# Mutating an antibody Fv against a plasmid activator protein

The target is the plasmid replication, integration and excision activator from Actinomycetes.

Target sequence: MAIQKGHRFPMEHADAFPRGLMLLGPIGPDMEFERPNVQKADPATGLRQWAGAVSDPDEPKAKRASFVVTFLAEVQPVPSTPELVAGSGIRMIELEGLTAEPRRMGQGEYTYVGYVYRATGIRGDVNSPAPVSKSSSAPRGETVKAGA

Starting Fv, numbered sequentially along each chain: VH: DVQLQESGPSLVKPSQTLSLTCSVTGDSITDNIWSWIRKFPGNRLEYMGFVALDGRLSYNPSLKSRISITRDTSKNQYYLDLNSVTTEDTATYYCANFFGEYWGQGTLVTVSA VL: DIVLTQSPATLSVTPGNSVSLSCRASQSESSPLHWYQQKSHESPRLLIKYASTLLSGIPSRFSGSGSGTDFTLSINSVETEDFGMYFCQQLGKLPLTFGGGTKLEIK

A model of the two together, with the target as the first chain:
Amino acid sequence: MAIQKGHRFPMEHADAFPRGLMLLGPIGPDMEFERPNVQKADPATGLRQWAGAVSDPDEPKAKRASFVVTFLAEVQPVPSTPELVAGSGIRMIELEGLTAEPRRMGQGEYTYVGYVYRATGIRGDVNSPAPVSKSSSAPRGETVKAGA
Amino acid sequence: DVQLQESGPSLVKPSQTLSLTCSVTGDSITDNIWSWIRKFPGNRLEYMGFVALDGRLSYNPSLKSRISITRDTSKNQYYLDLNSVTTEDTATYYCANFFGEYWGQGTLVTVSA
Amino acid sequence: DIVLTQSPATLSVTPGNSVSLSCRASQSESSPLHWYQQKSHESPRLLIKYASTLLSGIPSRFSGSGSGTDFTLSINSVETEDFGMYFCQQLGKLPLTFGGGTKLEIK
């Protein structure tokens, strides 16, 4: 069976953003257009949607360098990394659970294949448990907190 | 198609406040980090300050409390006020985004009695 | 403040020759360093972001390299349209600062 339209391809953060990724400001709730008091839910996972404006330092086209990542999480992602430049709100981030969905972008004769980026979180998120080590076949994620 | 345009007086007297406007088209003022930069005679550039996406401000300490940057989202504009100017504030003033991808044309402001 | 020292202050070159412009930072930063061109009566134009990323629309004869404290803008086979001022800028530590500039002029 061929890959279906809208498939979300898993990616490693370092493969997608080899020079890193800058979060430009707070990650906020992604609201429905016609119901602005209702936060969007992802139809594939049922998780709440959040939006973060980012910039890719490796992108040569200014209008493509900044874009939005959609976060799929029940709790607002909050990065713990320091501001790259104090007072700017800019933080280097590493995405967790990153997927890329190919999508036709551009207009007229200047169309190209771009990507919709989604993530389930940010490494070191204030609201997340500690990341699991490279021996991830062991159940170490949330299980570090087992048996309180 | 993002465009920036500075406007304001070209002549300001010493001790007065220099006030400039940057009008932004092709982008919302809340979708970028916006800066003021000036170029003195002799080609020296000085970064004056910026306003972050969430409205936080950062100013060059060399300007101390003389500088104020504000924005008006309803007009899609941001502003520079520089108090107590002297002839040493004579420069070409630019608005630009933080990363330097978009610049206004620049406006020469002369401080003279 | 991070001081960016650009050298030489003036560089005279015959079109067709290649040049390198230096920007040296007073302390090591893994922070972004940008290169701008400014021609007479024009606004600065971003050429290179983050030390080495060439912006779309900038001729491929321009390239940037370096890290830490030493950064270089290279122009391979200078053309007459390339004459003007060149500035480096650091974006890693407040206050953000520019170098003093290099004037590229015809020999």

All structures and binding changes described here are predictions of a computational model, not experimental observations.

## Heavy-chain R56→L and E101→Y, light-chain K49→I

With heavy-chain R56→L and E101→Y and light-chain K49→I, predicted affinity is far lower than for the starting design, which remains the incumbent, or best design so far. In the incumbent, heavy-chain R56 in CDR-H2 forms a salt bridge with target E83, and E101 in CDR-H3 rests against target A62. Light-chain K49, a framework residue, lies against target P57 and hydrogen-bonds to the backbone of target E59. Leucine and isoleucine cannot make these polar interactions, a plausible cost, although the mutant cannot be placed reliably on the target.

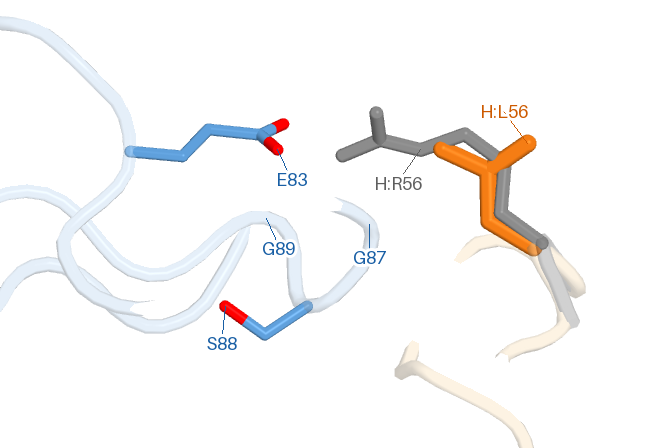
Heavy-chain R56→L is overlaid on the incumbent's pose, with the old side chain gray, the new one orange, and target E83, G87, S88 and G89 blue. The close-ups each come from a single predicted structure, whose polar contacts are dashed; some don't hold up in repeat predictions, and the text doesn't count them.

## Heavy-chain R56→I, light-chain S52→N and L54→M

Combining heavy-chain R56→I with light-chain S52→N and L54→M is expected to reduce affinity greatly. In the incumbent's CDR-L2, S52 hydrogen-bonds to target R19 and L54 only grazes target P60. The mutant has no dependable binding mode. Removing the positive charge opposite target E83 is again a possible cause, but the light-chain mutations may share the blame.

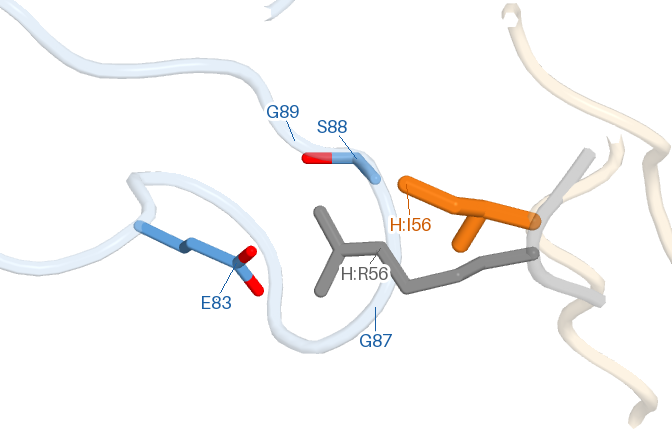
Heavy-chain R56→I is overlaid on the incumbent's pose near target E83, G87, S88 and G89.

## Heavy-chain A52→L, light-chain Y50→I

The modelled interaction gets much weaker with heavy-chain A52→L and light-chain Y50→I. The small A52 in CDR-H2 fits against target S88. Y50 in CDR-L2 contacts target M22 and P57, while its backbone hydrogen-bonds to target R19. Leucine may crowd the first site, and isoleucine may cover the second less well than a flat ring does, but the new contacts are too uncertain to tell.

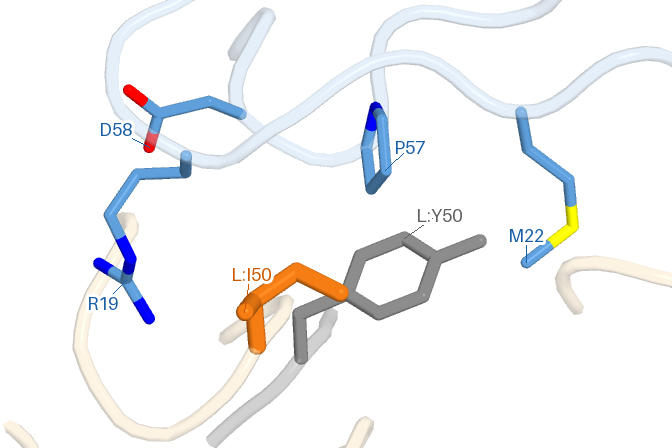
Light-chain Y50→I is shown with target R19, M22, P57 and D58.

## Heavy-chain Y102→R, light-chain S56→R

Predicted affinity is lower with heavy-chain Y102→R and light-chain S56→R, so the incumbent stays. R102 in CDR-H3 still contacts target A62. R56 in CDR-L2 keeps the serine's backbone-to-backbone hydrogen bond with target P60 and lies against target P60 and K61, but its positive charge now sits close to that lysine and probably repels it.

Elsewhere, light-chain Y50 and S52 lose their hydrogen bonds to target R19, and heavy-chain E101 leaves target A62. New hydrogen bonds from heavy-chain D31 to target S66 and from light-chain K49 to target P57 apparently do not compensate.

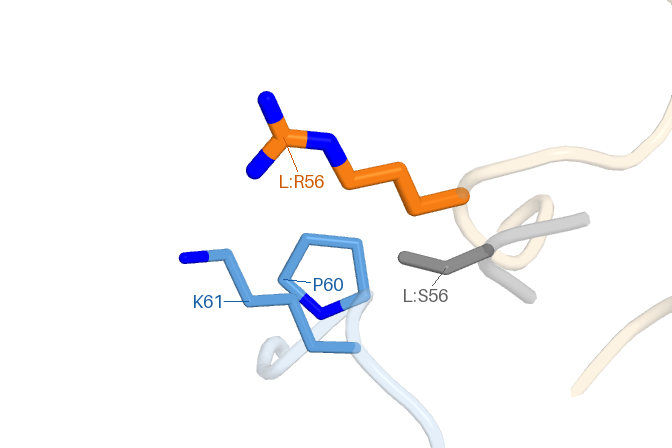
Light-chain S56→R is shown beside target P60 and K61.

## Heavy-chain F50→E and E101→M, light-chain L54→F

Heavy-chain F50→E and E101→M, together with light-chain L54→F, give a far lower predicted affinity. In the incumbent, F50 in CDR-H2 lies against target G87 and S88, which offer no positive charge to balance a glutamate. That mismatch may matter, as may the changes beside target A62 and P60, but the mutant has no trustworthy bound structure to settle the question.

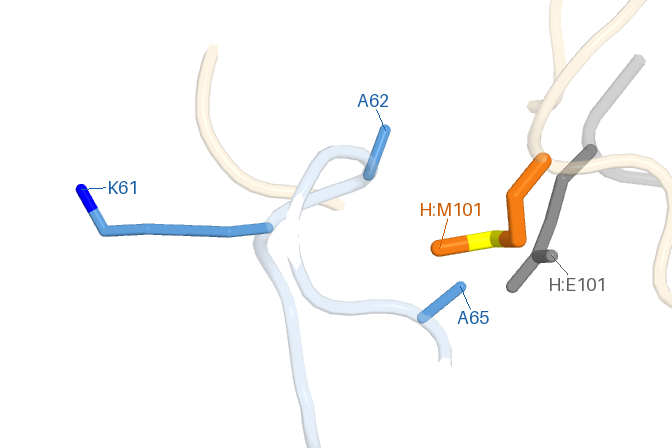
Heavy-chain E101→M is shown with target K61, A62 and A65.

## Light-chain Y50→Q and G92→Y

The light-chain pair Y50→Q and G92→Y is expected to reduce affinity sharply. Glutamine removes the aromatic surface that meets target M22 and P57. Tyrosine adds a large ring in CDR-L3, where glycine only brushes target L84 and V85. The mutant's placement is uncertain, though a second setback involving light-chain Y50 suggests that its ring is useful.

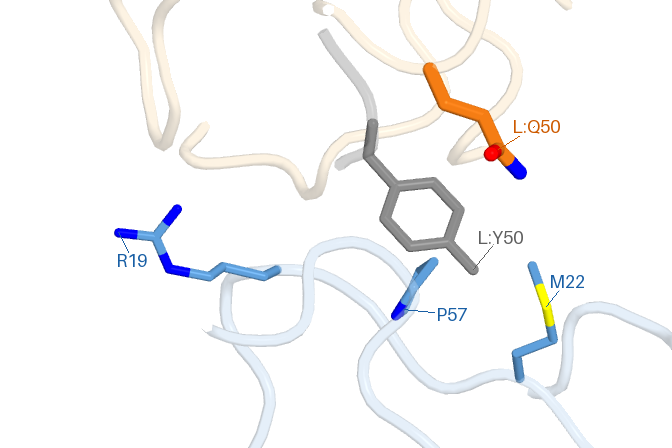
Light-chain Y50→Q is shown with target R19, M22 and P57.

## Light-chain S52→G, L55→I and G92→F

Predicted affinity is essentially unchanged by light-chain S52→G, L55→I and G92→F, and they are not carried forward. G52 gives up the hydrogen bond to target R19. I55, like leucine, only skims target P60, and F92 stays in marginal contact with target L84 and V85. Unless opposing effects cancel, the serine's hydrogen bond is dispensable, and position 92 can hold a ring without profiting from it.

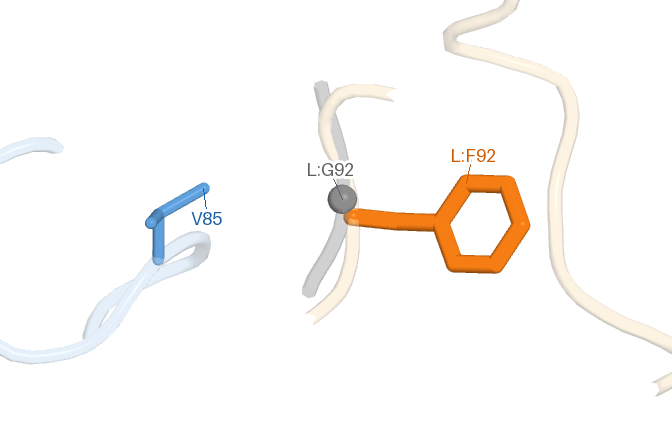
Light-chain G92→F is shown beside target V85.

## Heavy-chain L53→W, light-chain G92→M

With heavy-chain L53→W and light-chain G92→M, the modelled interaction becomes far weaker. The incumbent's L53 in CDR-H2 makes a hydrophobic contact with target L24, whereas the mutant's contacts cannot be assigned. Because light-chain position 92 accepts phenylalanine in the previous mutant, an oversized tryptophan is the likelier problem, although methionine is not excluded.

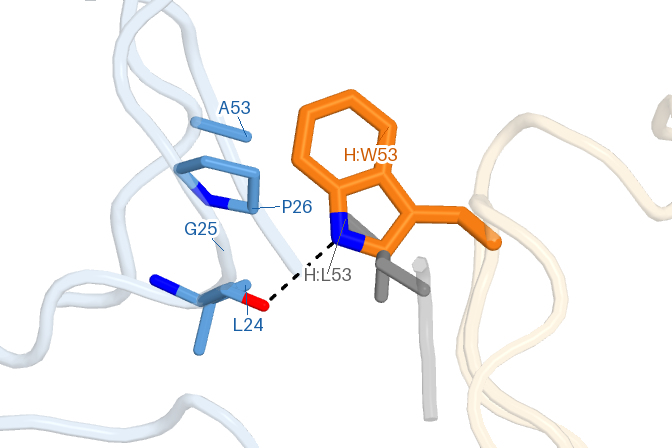
Heavy-chain L53→W is shown with target L24, G25, P26 and A53.

## Heavy-chain F50→Y and E101→Y, light-chain G92→I

A large drop in predicted affinity follows heavy-chain F50→Y and E101→Y with light-chain G92→I. Each adds bulk: a hydroxyl near target G87 and S88, a ring near target A62, and a branched side chain near target L84 and V85. No convincing bound arrangement emerges. Heavy-chain E101 is a recurring suspect, but it has not been mutated alone.

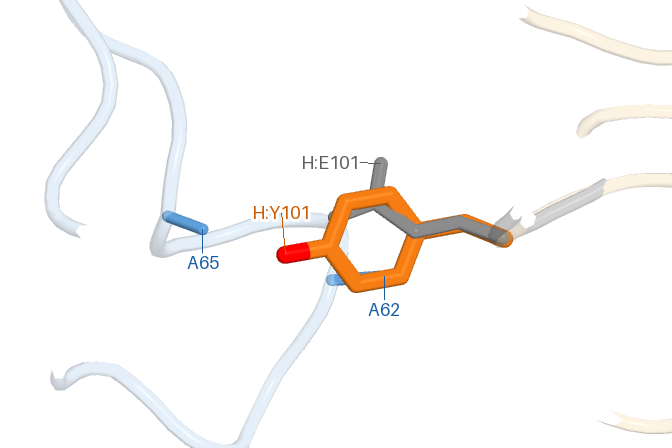
Heavy-chain E101→Y is overlaid on the incumbent's pose near target A62 and A65.

## Light-chain S30→G and T53→I

Light-chain S30→G and T53→I are expected to enhance affinity, and this mutant becomes the incumbent. T53 in CDR-L2 hydrogen-bonds to target R19 and contacts target D58. Isoleucine instead lies against R19, whose long side chain offers nonpolar surface as well as charge.

The gain comes even though light-chain Y50 and S52 lose their hydrogen bonds to target R19 and Y50 loses contact with target M22. Position 30 in CDR-L1 has no persistent target contact before or after, so I53 is the more visible explanation, but glycine could help by altering its loop.

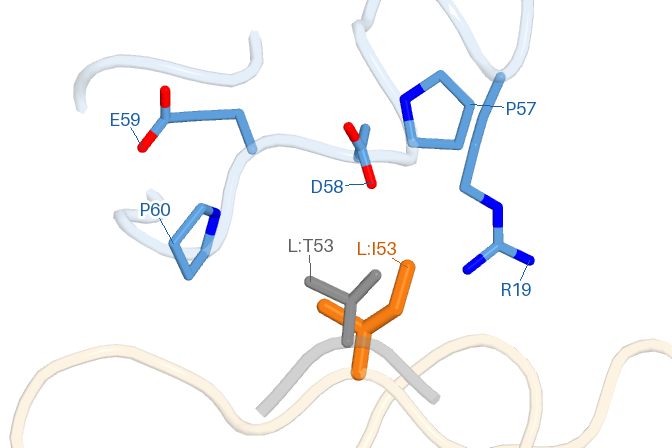
Light-chain T53→I is shown with target R19, P57, D58, E59 and P60.

## Heavy-chain D31→R, light-chain P32→L and L55→M

The modelled interaction gets stronger with heavy-chain D31→R and light-chain P32→L and L55→M, and all three pass into the incumbent. D31 in CDR-H1 only grazes target L24, A53 and V68, whereas the longer arginine settles against V68. L32 in CDR-L1 just reaches target L84 and V85, where proline makes no lasting contact. The flexible M55 turns a glancing contact with target P60 into a closer fit.

Light-chain Y50 also regains target M22, S56 rests against target P60, and L94 meets target G87 as heavy-chain F50 leaves it. Better nonpolar contact probably underlies the gain, though no single mutation can be credited.

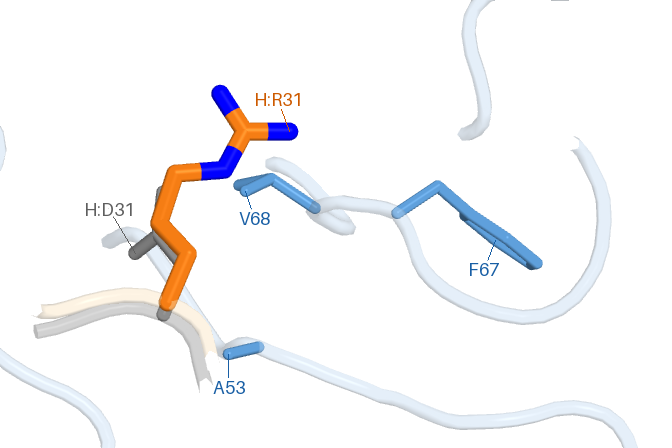
Heavy-chain D31→R is shown with target A53, F67 and V68.

## Heavy-chain E101→Y, light-chain K49→V and L91→V

Predicted affinity falls far below the new incumbent's with heavy-chain E101→Y and light-chain K49→V and L91→V. Valine cannot reproduce the lysine's hydrogen bond to the backbone of target E59, and tyrosine may fit poorly beside target A62. L91 in CDR-L3 has only a marginal contact with target V85 to lose. These explanations are tentative because the mutant cannot be positioned with confidence.

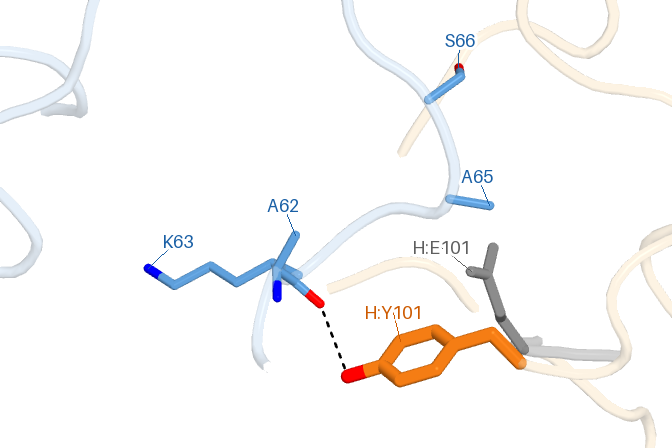
Heavy-chain E101→Y is shown with target A62, K63, A65 and S66.

## Heavy-chain E101→W, light-chain K49→W and L54→D

Heavy-chain E101→W with light-chain K49→W and L54→D is expected to reduce affinity greatly. Heavy-chain W101 contacts target S55 and A65 instead of A62. Light-chain W49 lies against target M22 and P57 and hydrogen-bonds to the backbone of P57 instead of E59, while light-chain D54 loses the leucine's faint contact with target P60.

In the heavy chain, R31, F50 and F98 gain contacts with target S66, G87 and V85, respectively. However, F99 loses target L24 and S55, and Y102 loses target A62. The large rings may make their own contacts at the expense of the existing CDR-H3 fit.

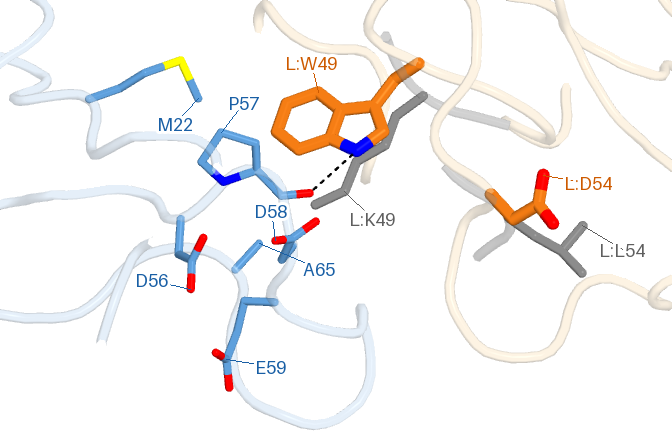
Light-chain K49→W and L54→D are shown with target M22, D56, P57, D58, E59 and A65.

## Heavy-chain L53→V and L57→T, light-chain E29→V

Predicted affinity is higher with heavy-chain L53→V and L57→T and light-chain E29→V, making this mutant the incumbent. Heavy-chain L53 contacts target L24 and G25; the shorter valine keeps L24 and trades G25 for target A53. Heavy-chain F50 meanwhile loses target S88.

A preference for a compact hydrophobic residue at position 53 would fit both this mutant and the earlier tryptophan. The other two positions, in CDR-H2 and CDR-L1, make no sustained target contact before or after, so contacts cannot explain any contribution from them.

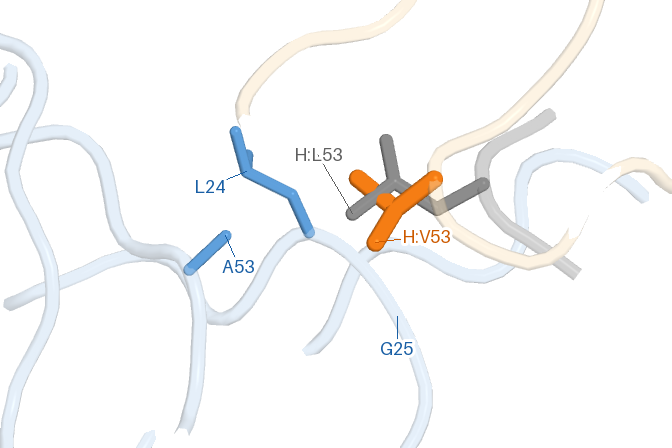
Heavy-chain L53→V is shown with target L24, G25 and A53.

## Heavy-chain F99→D, light-chain V29→E and G92→Y

The modelled interaction is much weaker with heavy-chain F99→D and light-chain V29→E and G92→Y, so the incumbent stands. F99 in CDR-H3 sits against target M22, L24, S55 and I90, a largely hydrophobic patch, while aspartate scarcely reaches M22 and S55. Light-chain position 29 still has no regular target contact, and Y92 only brushes target L84 and V85. Replacing a well-seated ring with a short, charged side chain is therefore the likeliest cause.

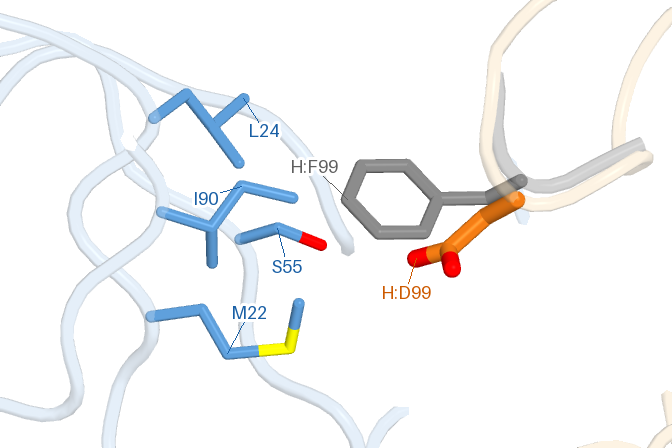
Heavy-chain F99→D is shown with target M22, L24, S55 and I90.

## The resulting design

The best design carries heavy-chain D31→R, L53→V and L57→T and light-chain E29→V, S30→G, P32→L, T53→I and L55→M. Its predicted affinity is far higher than that of the starting Fv, and its interface is modelled with confidence.

Final sequence: VH: DVQLQESGPSLVKPSQTLSLTCSVTGDSITRNIWSWIRKFPGNRLEYMGFVAVDGRTSYNPSLKSRISITRDTSKNQYYLDLNSVTTEDTATYYCANFFGEYWGQGTLVTVSA VL: DIVLTQSPATLSVTPGNSVSLSCRASQSVGSLLHWYQQKSHESPRLLIKYASILMSGIPSRFSGSGSGTDFTLSINSVETEDFGMYFCQQLGKLPLTFGGGTKLEIK

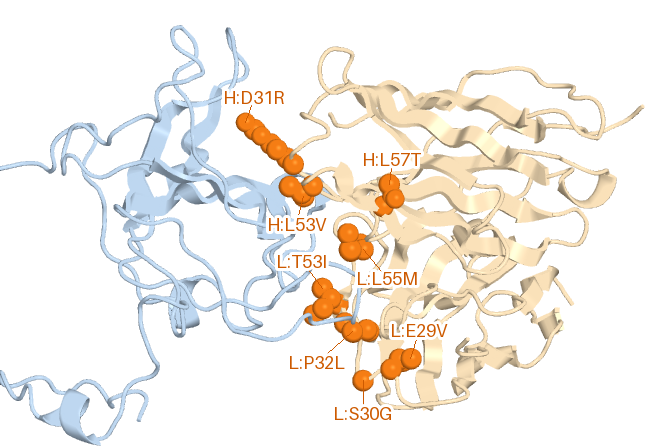
The whole final complex shows the target in pale blue and the Fv in pale orange, with side chains that differ from the start as orange spheres.

## What this target wants from a binder

The predictions favor hydrophobic coverage of target M22, L24 and I90. In the heavy chain, this comes from aromatic F99, supported by I33, F98 and a compact residue such as valine at 53. Light-chain Y50 adds a ring across target M22 and P57.

Around this patch, they favor side chains that offer nonpolar contact: light-chain I53 against target R19, M55 against target P60, L32 against target L84 and L94 against target V85 and G87, with heavy-chain R31 reaching target V68. Because the mutations come in groups, their individual contributions remain inferred.

Along target residues 59 to 63, the favored design keeps polar anchors. Light-chain K49 and S56 and heavy-chain Y102 hydrogen-bond to the target's backbone, heavy-chain E101 rests against target A62, and heavy-chain D1 forms a salt bridge with target K63. Hydrogen bonds to target R19, by contrast, appear expendable.

The predictions argue against an acidic residue at heavy-chain 99, tryptophan at heavy-chain 53, loss of the light-chain Y50 ring, a positive charge beside target K61, and hydrophobic or aromatic replacements for heavy-chain E101 and light-chain K49. Heavy-chain F50 and R56 are also safest kept: neither is a main contact in the final complex, but every mutant that replaces either has far lower predicted affinity.